Biochemist: The target is a bacterial HU family DNA-binding protein, possibly one domain of it: MNKGDLINKIAESAKITKAQATDALNAVLDGINGELKSGGKVTLIGFGTFSVSVREARTGRNPQTGASIKIGAKKVVKFKPGKELSDSVN
The starting binder is a nanobody, numbered sequentially along the chain: EVQLVESGGGLVQAGGSLRLSCAASGFDFDIYEMTWYRQAPGKEREWVAAIESDGTTDYADSVKGRFTISRDNSKNTVYLQMNSLKPEDTAVYYCNVLILTRGGRIAAYWGQGTQVTVSS

Here is the predicted structure of the unmutated complex.
Amino acid sequence: MNKGDLINKIAESAKITKAQATDALNAVLDGINGELKSGGKVTLIGFGTFSVSVREARTGRNPQTGASIKIGAKKVVKFKPGKELSDSVN
Amino acid sequence: EVQLVESGGGLVQAGGSLRLSCAASGFDFDIYEMTWYRQAPGKEREWVAAIESDGTTDYADSVKGRFTISRDNSKNTVYLQMNSLKPEDTAVYYCNVLILTRGGRIAAYWGQGTQVTVSS
């Protein structure tokens, strides 16, 4: 199932056009992206929480040359399922 | 407030073992990578091991095969099992976390450290 399939489900269930469903889904995704970029979290009650964690900087190796390189700290997007969602798949 | 408290250090003979603990509080522990560092006298602090939220581990070459990092998310605790200890492992061991703060800034938090001394 992809983004287009979800748009079709939204359009059918909400009895709106595919264009309107596309705009609605994009607004949700952009809202999540914007909040995460600012260091916030997005909590969807009954579903889960989107957040950002940080991985520590390490020394790595260039796979082409074998030379040591410094790998900087990296932000990592996380999704933590809520209890309701987790229980629903069991 | 973020707190990290290391314990389990001590004096041990070469070839011996120690298990370090780091009790964490004040943040969402189970989503963050946790890291051990060490600092020997007169040397720069060096990275030792890391464990990601999914349990994926990584080690410095100098400790690989001898040290094992683990975590217990139910206790908000990260561990470092140190086996086959050498005099060159003598250092203060620090627990560390990087946290993304409001405004998009990364903040580093450190414990006060626990001393490990390995005698020959």
């Amino acid at each position: 199932m992809n983004k287009g399939d979800l748009i079709n489900k939204i359009a059918e269930s909400a009895k709106i056009t595919k264009a309107q469903a596309t705009d609605a889904l994009n607004a949700v995704l952009d809202g999540i992206n914007g909040e995460l970029k600012s260091g916030g979290k997005v909590t969807l009650i009954g579903f889960g929480t989107f957040s950002v964690s940080v991985r520590e900087a390490r020394t790595g190796r260039n796979p082409q040359t074998g030379a040591s390189i410094k790998i900087g700290a990296k932000k990592v997007v996380k999704f933590k399922p809520g209890k309701e969602l987790s229980d629903s798949v069991n | 407030e973020v707190q990290l408290v290391e314990s389990g250090g001590g004096l041990v003979q070469a070839g011996g073992s120690l298990r370090l603990s780091c009790a964490a509080s004040g943040f969402d522990f189970d989503i963050y990578e946790m890291t051990w560092y060490r600092q020997a006298p007169g040397k720069e602090r060096e990275w030792v091991a890391a464990i990601e939220s999914d349990g994926t581990t990584d080690y410095a070459d100098s400790v690989k095969g001898r040290f094992t990092i683990s975590r217990d998310n139910s206790k908000n605790t990260v561990y470092l099992q140190m086996n086959s200890l050498k005099p060159e492992d003598t250092a203060v061991y620090y627990c560390n976390v990087l946290i993304l703060t409001r405004g998009g800034r990364i903040a580093a938090y450190w414990g006060q450290g626990t001393q490990v001394t390995v005698s020959s």
How does this design sit on the target?

Structural biologist: It sits on a strongly basic surface. In CDR1, the binder's Asp28, Asp30 and Glu33 form salt bridges with the target's Lys41, Lys80 and Arg58, and in CDR2 Asp58 also pairs with target Arg58. In CDR3, Leu98, Leu100 and Ile106 rest against target residues including Val52 and Val54, while Arg102 pairs with target Glu35. All of this, structures and binding outcomes alike, is computed by a prediction model; nothing here has been measured in an assay.

Biochemist: Take L100W in CDR3. Is it positive, negative or null for affinity?

Structural biologist: Positive, most likely; the model predicts better binding, so Trp100 joins the baseline. Leu100 rests against the target's Gly39, Val52 and Lys75. Trp100 keeps all three contacts, and its side chain adds a hydrogen bond to the backbone of target Leu36. A larger aromatic that also carries a polar N-H plausibly gets more from this spot.

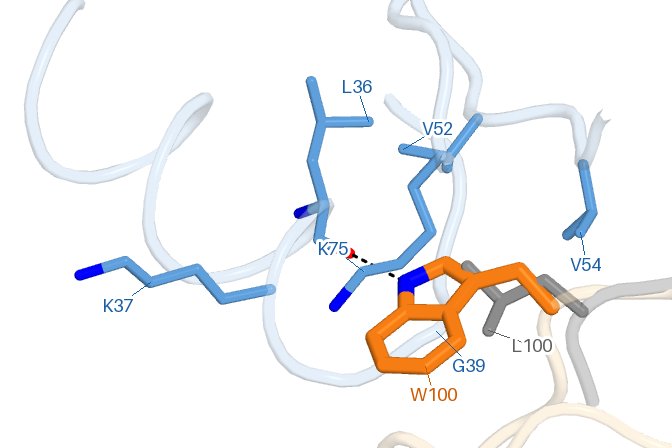
Close-up of L100W, with the old side chain in gray, the new one in orange, and target residues Leu36, Lys37, Gly39, Val52, Val54 and Lys75 in blue. Dashes in these pictures mark polar contacts in a single prediction; only those that persist from model to model count as bonds in the text.

Biochemist: Would one anticipate the S53E design, altered in CDR2, to bind the target less well than the baseline?

Structural biologist: No, comparable binding is predicted, and the baseline keeps Ser53. The serine hydrogen-bonds to target Lys78, whereas Glu53 forms salt bridges with target Arg55 and Lys78. The charge suits its basic neighbors, yet the contacts don't explain why it brings no predicted gain.

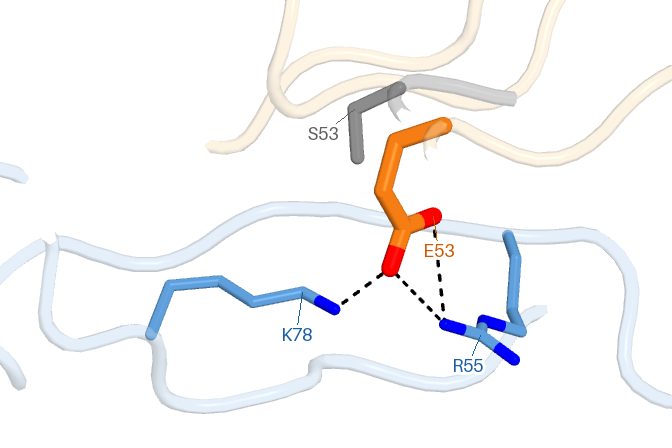
Close-up of S53E with target residues Arg55 and Lys78.

Biochemist: Now I31Q in CDR1 together with R102H in CDR3. Does this design bind more tightly than the baseline?

Structural biologist: No; predicted binding is weaker, and the baseline stands. Ile31 only brushes the target's Ser51, Ser53 and Lys78, while Gln31 gains a hydrogen bond from its own backbone to target Ser53. Arg102 has a salt bridge with target Glu35, but His102 merely grazes Ser38 and Gly39. Losing that charge pair may be the cost, though the two substitutions aren't separated.

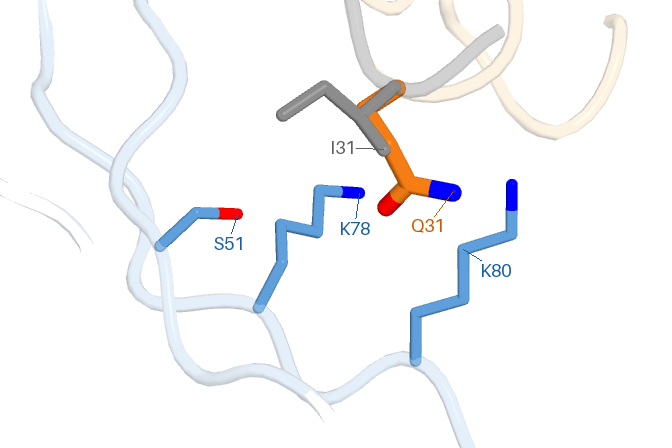
Close-up of I31Q with target residues Ser51, Lys78 and Lys80.

Biochemist: Suppose Y32R were introduced into CDR1. What would happen to binding?

Structural biologist: It would probably weaken, by the model's estimate, so Tyr32 stays. Both side chains hydrogen-bond to the backbone of target Val52, but only the tyrosine also rests against target Ser53. Arginine also brings positive charge to an already basic surface, which is a plausible reason for the loss.

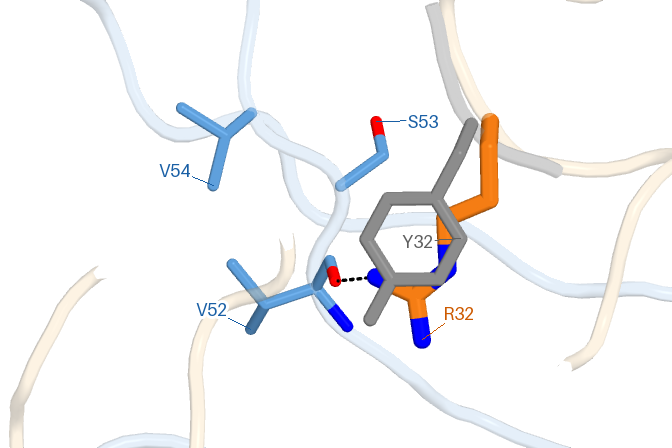
Close-up of Y32R with target residues Val52, Ser53 and Val54.

Biochemist: How would you rate D58Y in CDR2 combined with I106V in CDR3: positive, negative or null?

Structural biologist: Negative, most likely; weaker binding is predicted and neither substitution is kept. Asp58 pairs with target Arg58, and Ile106 lies against target Val54. The model gives no trustworthy placement for the new side chains, so their contacts can't be read. Tyrosine cannot replace aspartate's negative charge, a likely handicap, but the share owed to Val106 is unknown.

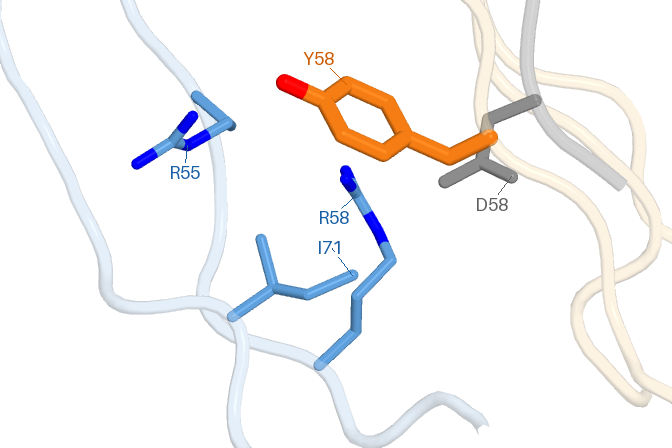
Close-up of D58Y with target residues Arg55, Arg58 and Ile71.

Biochemist: Would one anticipate the design with G104T and I106D, both in CDR3, to bind less well than the baseline?

Structural biologist: Yes, much weaker binding is predicted, and the baseline is unchanged. Gly104 shares a backbone-to-backbone hydrogen bond with target Ser38, and Ile106 rests on target Val54. The variant's own arrangement is too uncertain to interpret. Placing a charged aspartate where a greasy side chain meets valine looks unfavorable, but the pair can't be untangled.

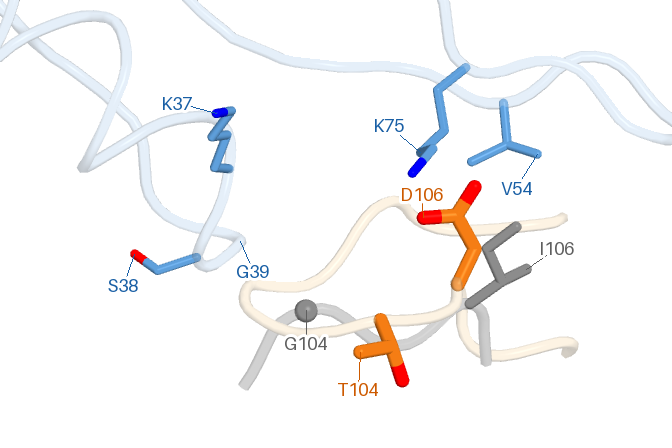
Close-up of I106D and G104T, laid onto the earlier design's pose, with target residues Lys37, Ser38, Gly39, Val54 and Lys75.

Biochemist: With Y32F in CDR1 and T101G in CDR3, is binding tighter than the baseline's?

Structural biologist: No, it is predicted to be weaker, and the baseline carries on. Phe32 still rests against target Ser53 but loses the hydrogen bond to the backbone of Val52, as expected without tyrosine's hydroxyl. Residue 101 only brushes target Ser38 and Gly39 either way. The binder's Glu52 also loses its salt bridge with target Arg55, so the blame can't be pinned on one change.

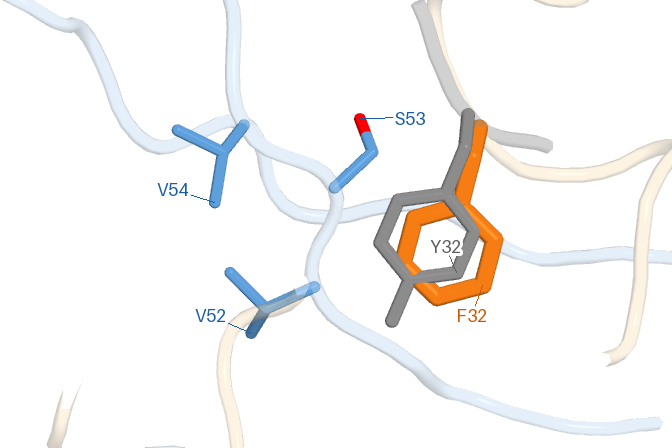
Close-up of Y32F with target residues Val52, Ser53 and Val54.

Biochemist: What would D28V, in CDR1, do to binding?

Structural biologist: It would likely weaken it, the model predicts, so Asp28 remains. The aspartate forms a salt bridge with target Lys41; Val28 has only a glancing contact with that lysine. An uncharged side chain cannot replace the charge pair, which probably accounts for the loss.

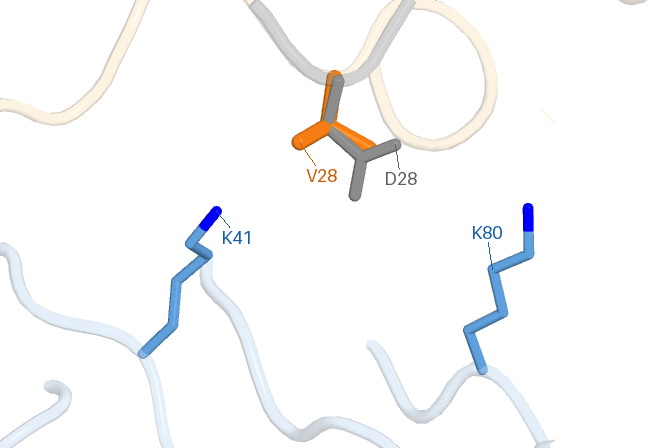
Close-up of D28V with target residues Lys41 and Lys80.

Biochemist: Consider I31L and E33R together in CDR1. Positive, negative or null for affinity?

Structural biologist: Positive, most likely; better binding is predicted, and both substitutions enter the baseline. Leu31 now rests against the target's Lys41 and Lys80. Glu33 gives up its salt bridge with target Arg58, while Arg33 forms one with target Glu56, despite sitting near the like-charged Arg55. Binder Trp47 also gains contact with Glu56, whereas Tyr32 loses its target contacts. The new charge pair may help, but the two substitutions share the credit.

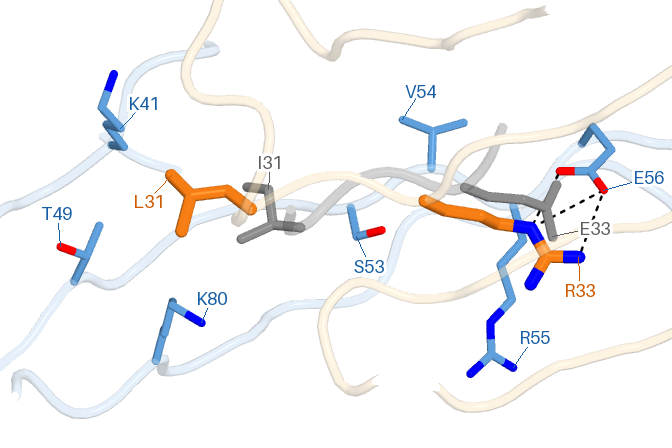
Close-up of E33R and I31L with target residues Lys41, Thr49, Ser53, Val54, Arg55, Glu56 and Lys80.

Biochemist: Starting from Arg33, would one anticipate R33Y to bind less well than the baseline?

Structural biologist: Yes, far weaker binding is predicted, and Arg33 stays. Tyr33 still touches target Arg55 and hydrogen-bonds to Glu56, but it has no positive charge to pair with that glutamate. That is the likeliest reason. Nearby, the binder's Thr35 and Trp47 also lose their hydrogen bonds to Glu56, which a new one from Tyr37 evidently doesn't offset.

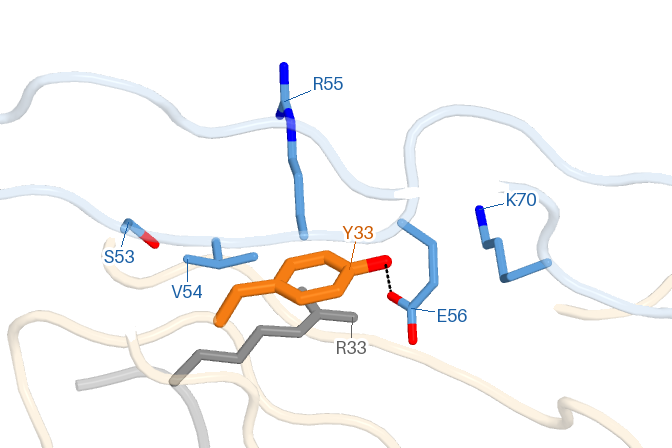
Close-up of R33Y with target residues Ser53, Val54, Arg55, Glu56 and Lys70.

Biochemist: Does T35W, also in CDR1, make the nanobody bind more tightly than the baseline?

Structural biologist: No; binding is predicted to be far weaker, and the baseline holds. Thr35 hydrogen-bonds to target Glu56 and lies against it. For Trp35 the model finds no placement it can trust. A side chain this much larger may simply not fit here.

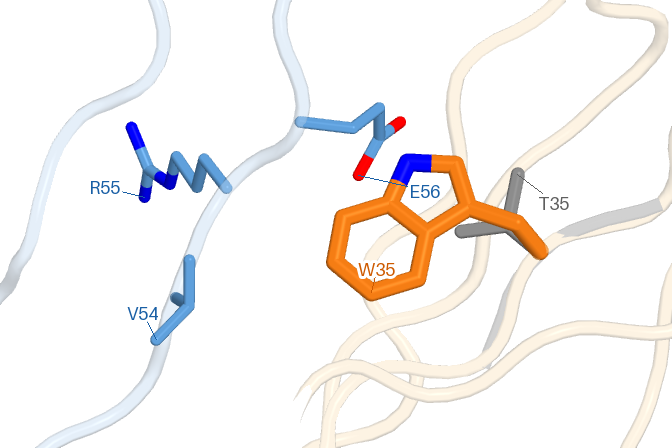
Close-up of T35W, laid onto the earlier design's pose, with target residues Val54, Arg55 and Glu56.

Biochemist: Suppose D28L and R33L were introduced together. What happens to binding?

Structural biologist: It would probably weaken greatly, according to the prediction, so both charged residues are retained. Asp28 pairs with target Lys41 and Arg33 with target Glu56. The leucines' positions are unresolved, but neither can form a salt bridge. Losing both charges is a reasonable explanation, without showing which matters more.

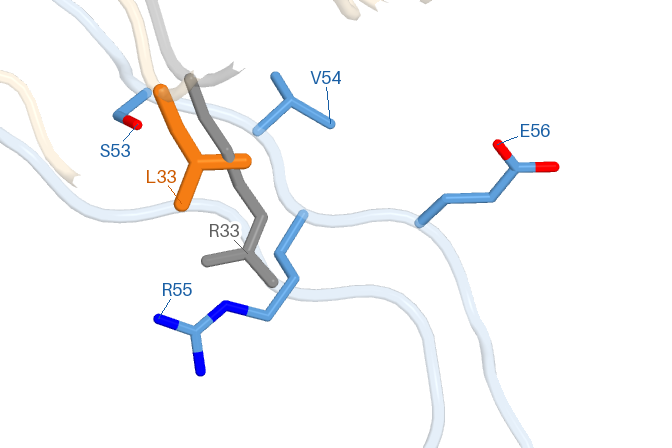
Close-up of R33L with target residues Ser53, Val54, Arg55 and Glu56.

Biochemist: Rate L31Y with R33W: positive, negative or null?

Structural biologist: Negative, most likely, with a large predicted loss; the baseline is kept. Tyr31 rests against target Thr49 and Lys80 instead of Lys41 and Lys80. Trp33 stays against target Arg55 but drops the salt bridge with Glu56, and binder Trp47 loses its contacts with Glu56 and Arg58. The missing charge at position 33 is a likely contributor, though Tyr31 may matter too.

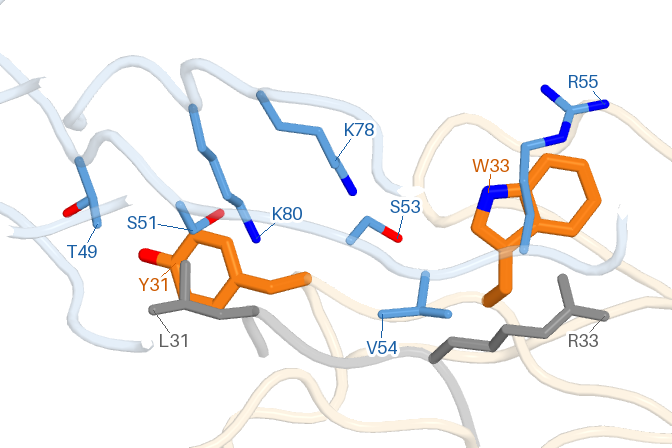
Close-up of L31Y and R33W with target residues Thr49, Ser51, Ser53, Val54, Arg55, Lys78 and Lys80.

Biochemist: Would one anticipate G104Y, in CDR3, to bind less well than the baseline?

Structural biologist: Yes, much less well by prediction, and Gly104 remains. The glycine only grazes target Ser38, while Tyr104 lies against both Lys37 and Ser38. More contact therefore comes with a worse outcome. A bulky side chain may disturb a loop that needs a small residue here.

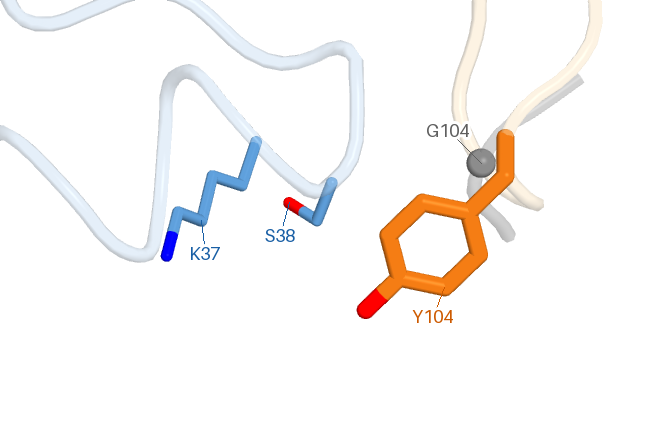
Close-up of G104Y with target residues Lys37 and Ser38.

Biochemist: And R33T: does it bind more tightly than the baseline?

Structural biologist: No; the predicted binding is far weaker, and Arg33 is retained. Arg33 has its salt bridge with target Glu56 and rests on Arg55. Thr33 only skims Ser53, Val54 and Arg55. It is both shorter and uncharged, so it plausibly cannot do the arginine's job.

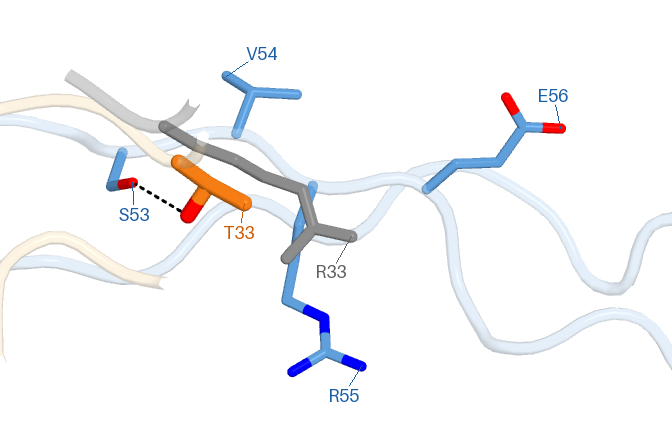
Close-up of R33T with target residues Ser53, Val54, Arg55 and Glu56.

Biochemist: What would D30T in CDR1 plus D58F in CDR2 do to binding?

Structural biologist: It would probably weaken, the model suggests, and both aspartates stay. Thr30 still lies against target Lys80 and gains a hydrogen bond to it. Phe58 has no lasting target contact, whereas Asp58 pairs with target Arg58. Loss of that salt bridge is the likelier cause, but the pair isn't separated.

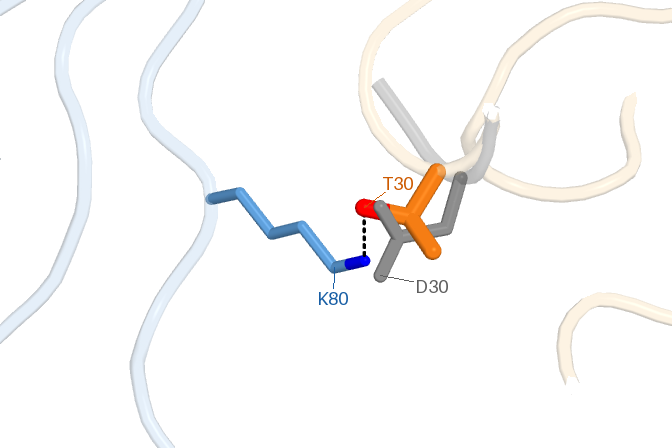
Close-up of D30T with target residue Lys80.

Biochemist: Is D28Q combined with L98F, in CDR3, positive, negative or null?

Structural biologist: Negative, most likely, and the predicted loss is large; the baseline stays. Asp28 pairs with target Lys41, and Leu98 rests against target Val54 and Glu56. The variant's placement is too unsure to read. Glutamine is polar but uncharged, so it cannot restore the salt bridge, a plausible part of the loss.

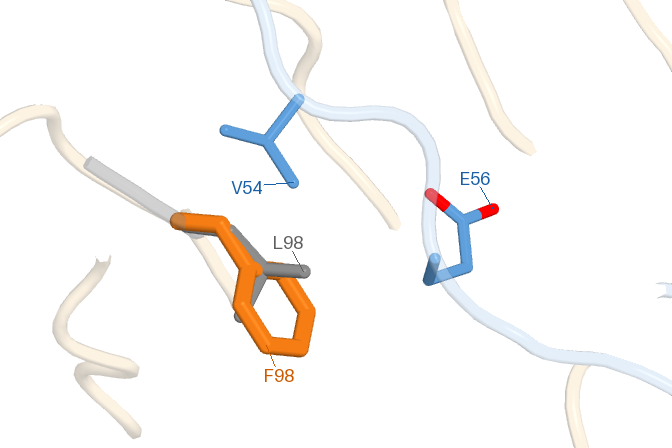
Close-up of L98F, laid onto the earlier design's pose, with target residues Val54 and Glu56.

Biochemist: Take L98F alone. Would one anticipate weaker binding than the baseline?

Structural biologist: Yes, weaker binding is predicted, though the drop is smaller than with D28Q alongside. Leu98 is kept. Both side chains rest against target Val54 and Glu56, so the listed contacts don't explain the loss. Phenylalanine's bulkier ring may fit less well.

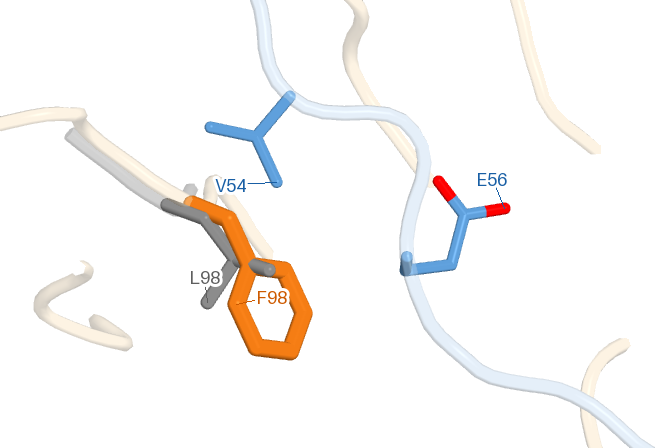
Close-up of L98F with target residues Val54 and Glu56.

Biochemist: Finally for CDR1, Y32N. Does this design bind more tightly than the baseline?

Structural biologist: Yes, tighter binding is predicted, and Asn32 enters the baseline. In this context neither Tyr32 nor Asn32 has a steady target contact, so the interface offers no explanation for the gain.

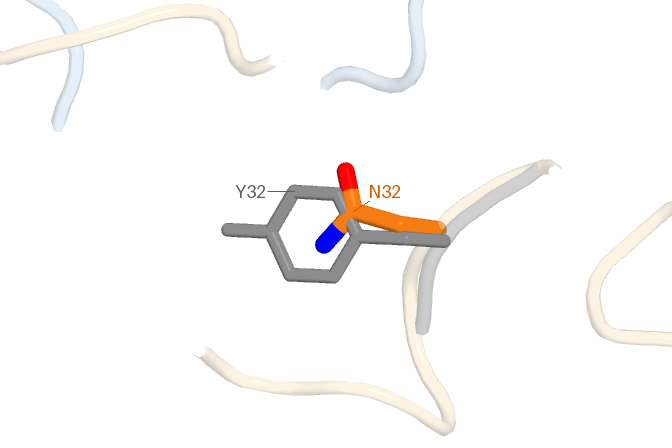
Close-up of Y32N, where no target residue is close enough to be drawn.

Biochemist: Which design is best overall, then?

Structural biologist: The one carrying L100W, I31L, E33R and Y32N. It is predicted to bind far better than the start, with moderate confidence in its interface: EVQLVESGGGLVQAGGSLRLSCAASGFDFDLNRMTWYRQAPGKEREWVAAIESDGTTDYADSVKGRFTISRDNSKNTVYLQMNSLKPEDTAVYYCNVLIWTRGGRIAAYWGQGTQVTVSS

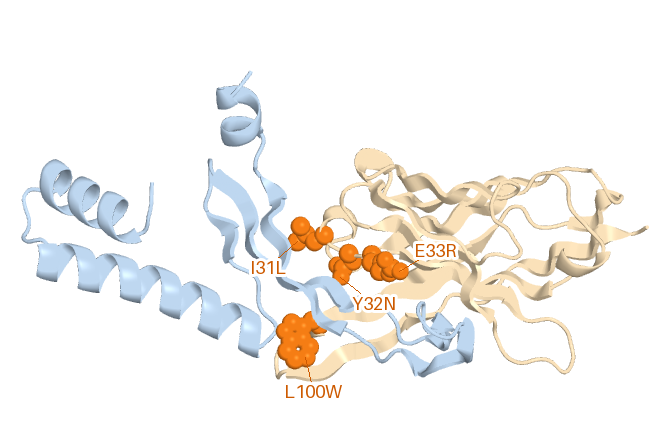
The whole final complex, with the target in pale blue, the binder in pale orange, and the side chains that differ from the start as orange spheres.

Biochemist: So what does this target want from a binder?

Structural biologist: The predictions favor charges matched residue by residue. Acids suit the basic patch: Asp28 opposite target Lys41, and Asp58 opposite Arg58, although position 58 was only changed alongside others. Asp30 and Glu52 also face basic residues, but their own worth isn't isolated. Extra acid isn't automatically useful, as S53E shows.

Target Glu56 calls for the reverse. Arg33 pairs with it, and Tyr, Thr, Leu and Trp are all predicted to be far worse there, the last two in combined designs. Thr35 also meets Glu56, and tryptophan is disfavored in its place. Arg102 opposite target Glu35 looks worth keeping, with less certainty.

In CDR3, a broad aromatic suits position 100, leucine beats phenylalanine at 98, and Ile106 probably should stay greasy. Position 104 favors glycine. Position 32 depends on context: tyrosine serves the early interface, but asparagine is preferred once Leu31 and Arg33 are present. Above all, avoid stripping charge from paired positions or forcing bulk into tight ones; added contact alone doesn't guarantee better predicted binding.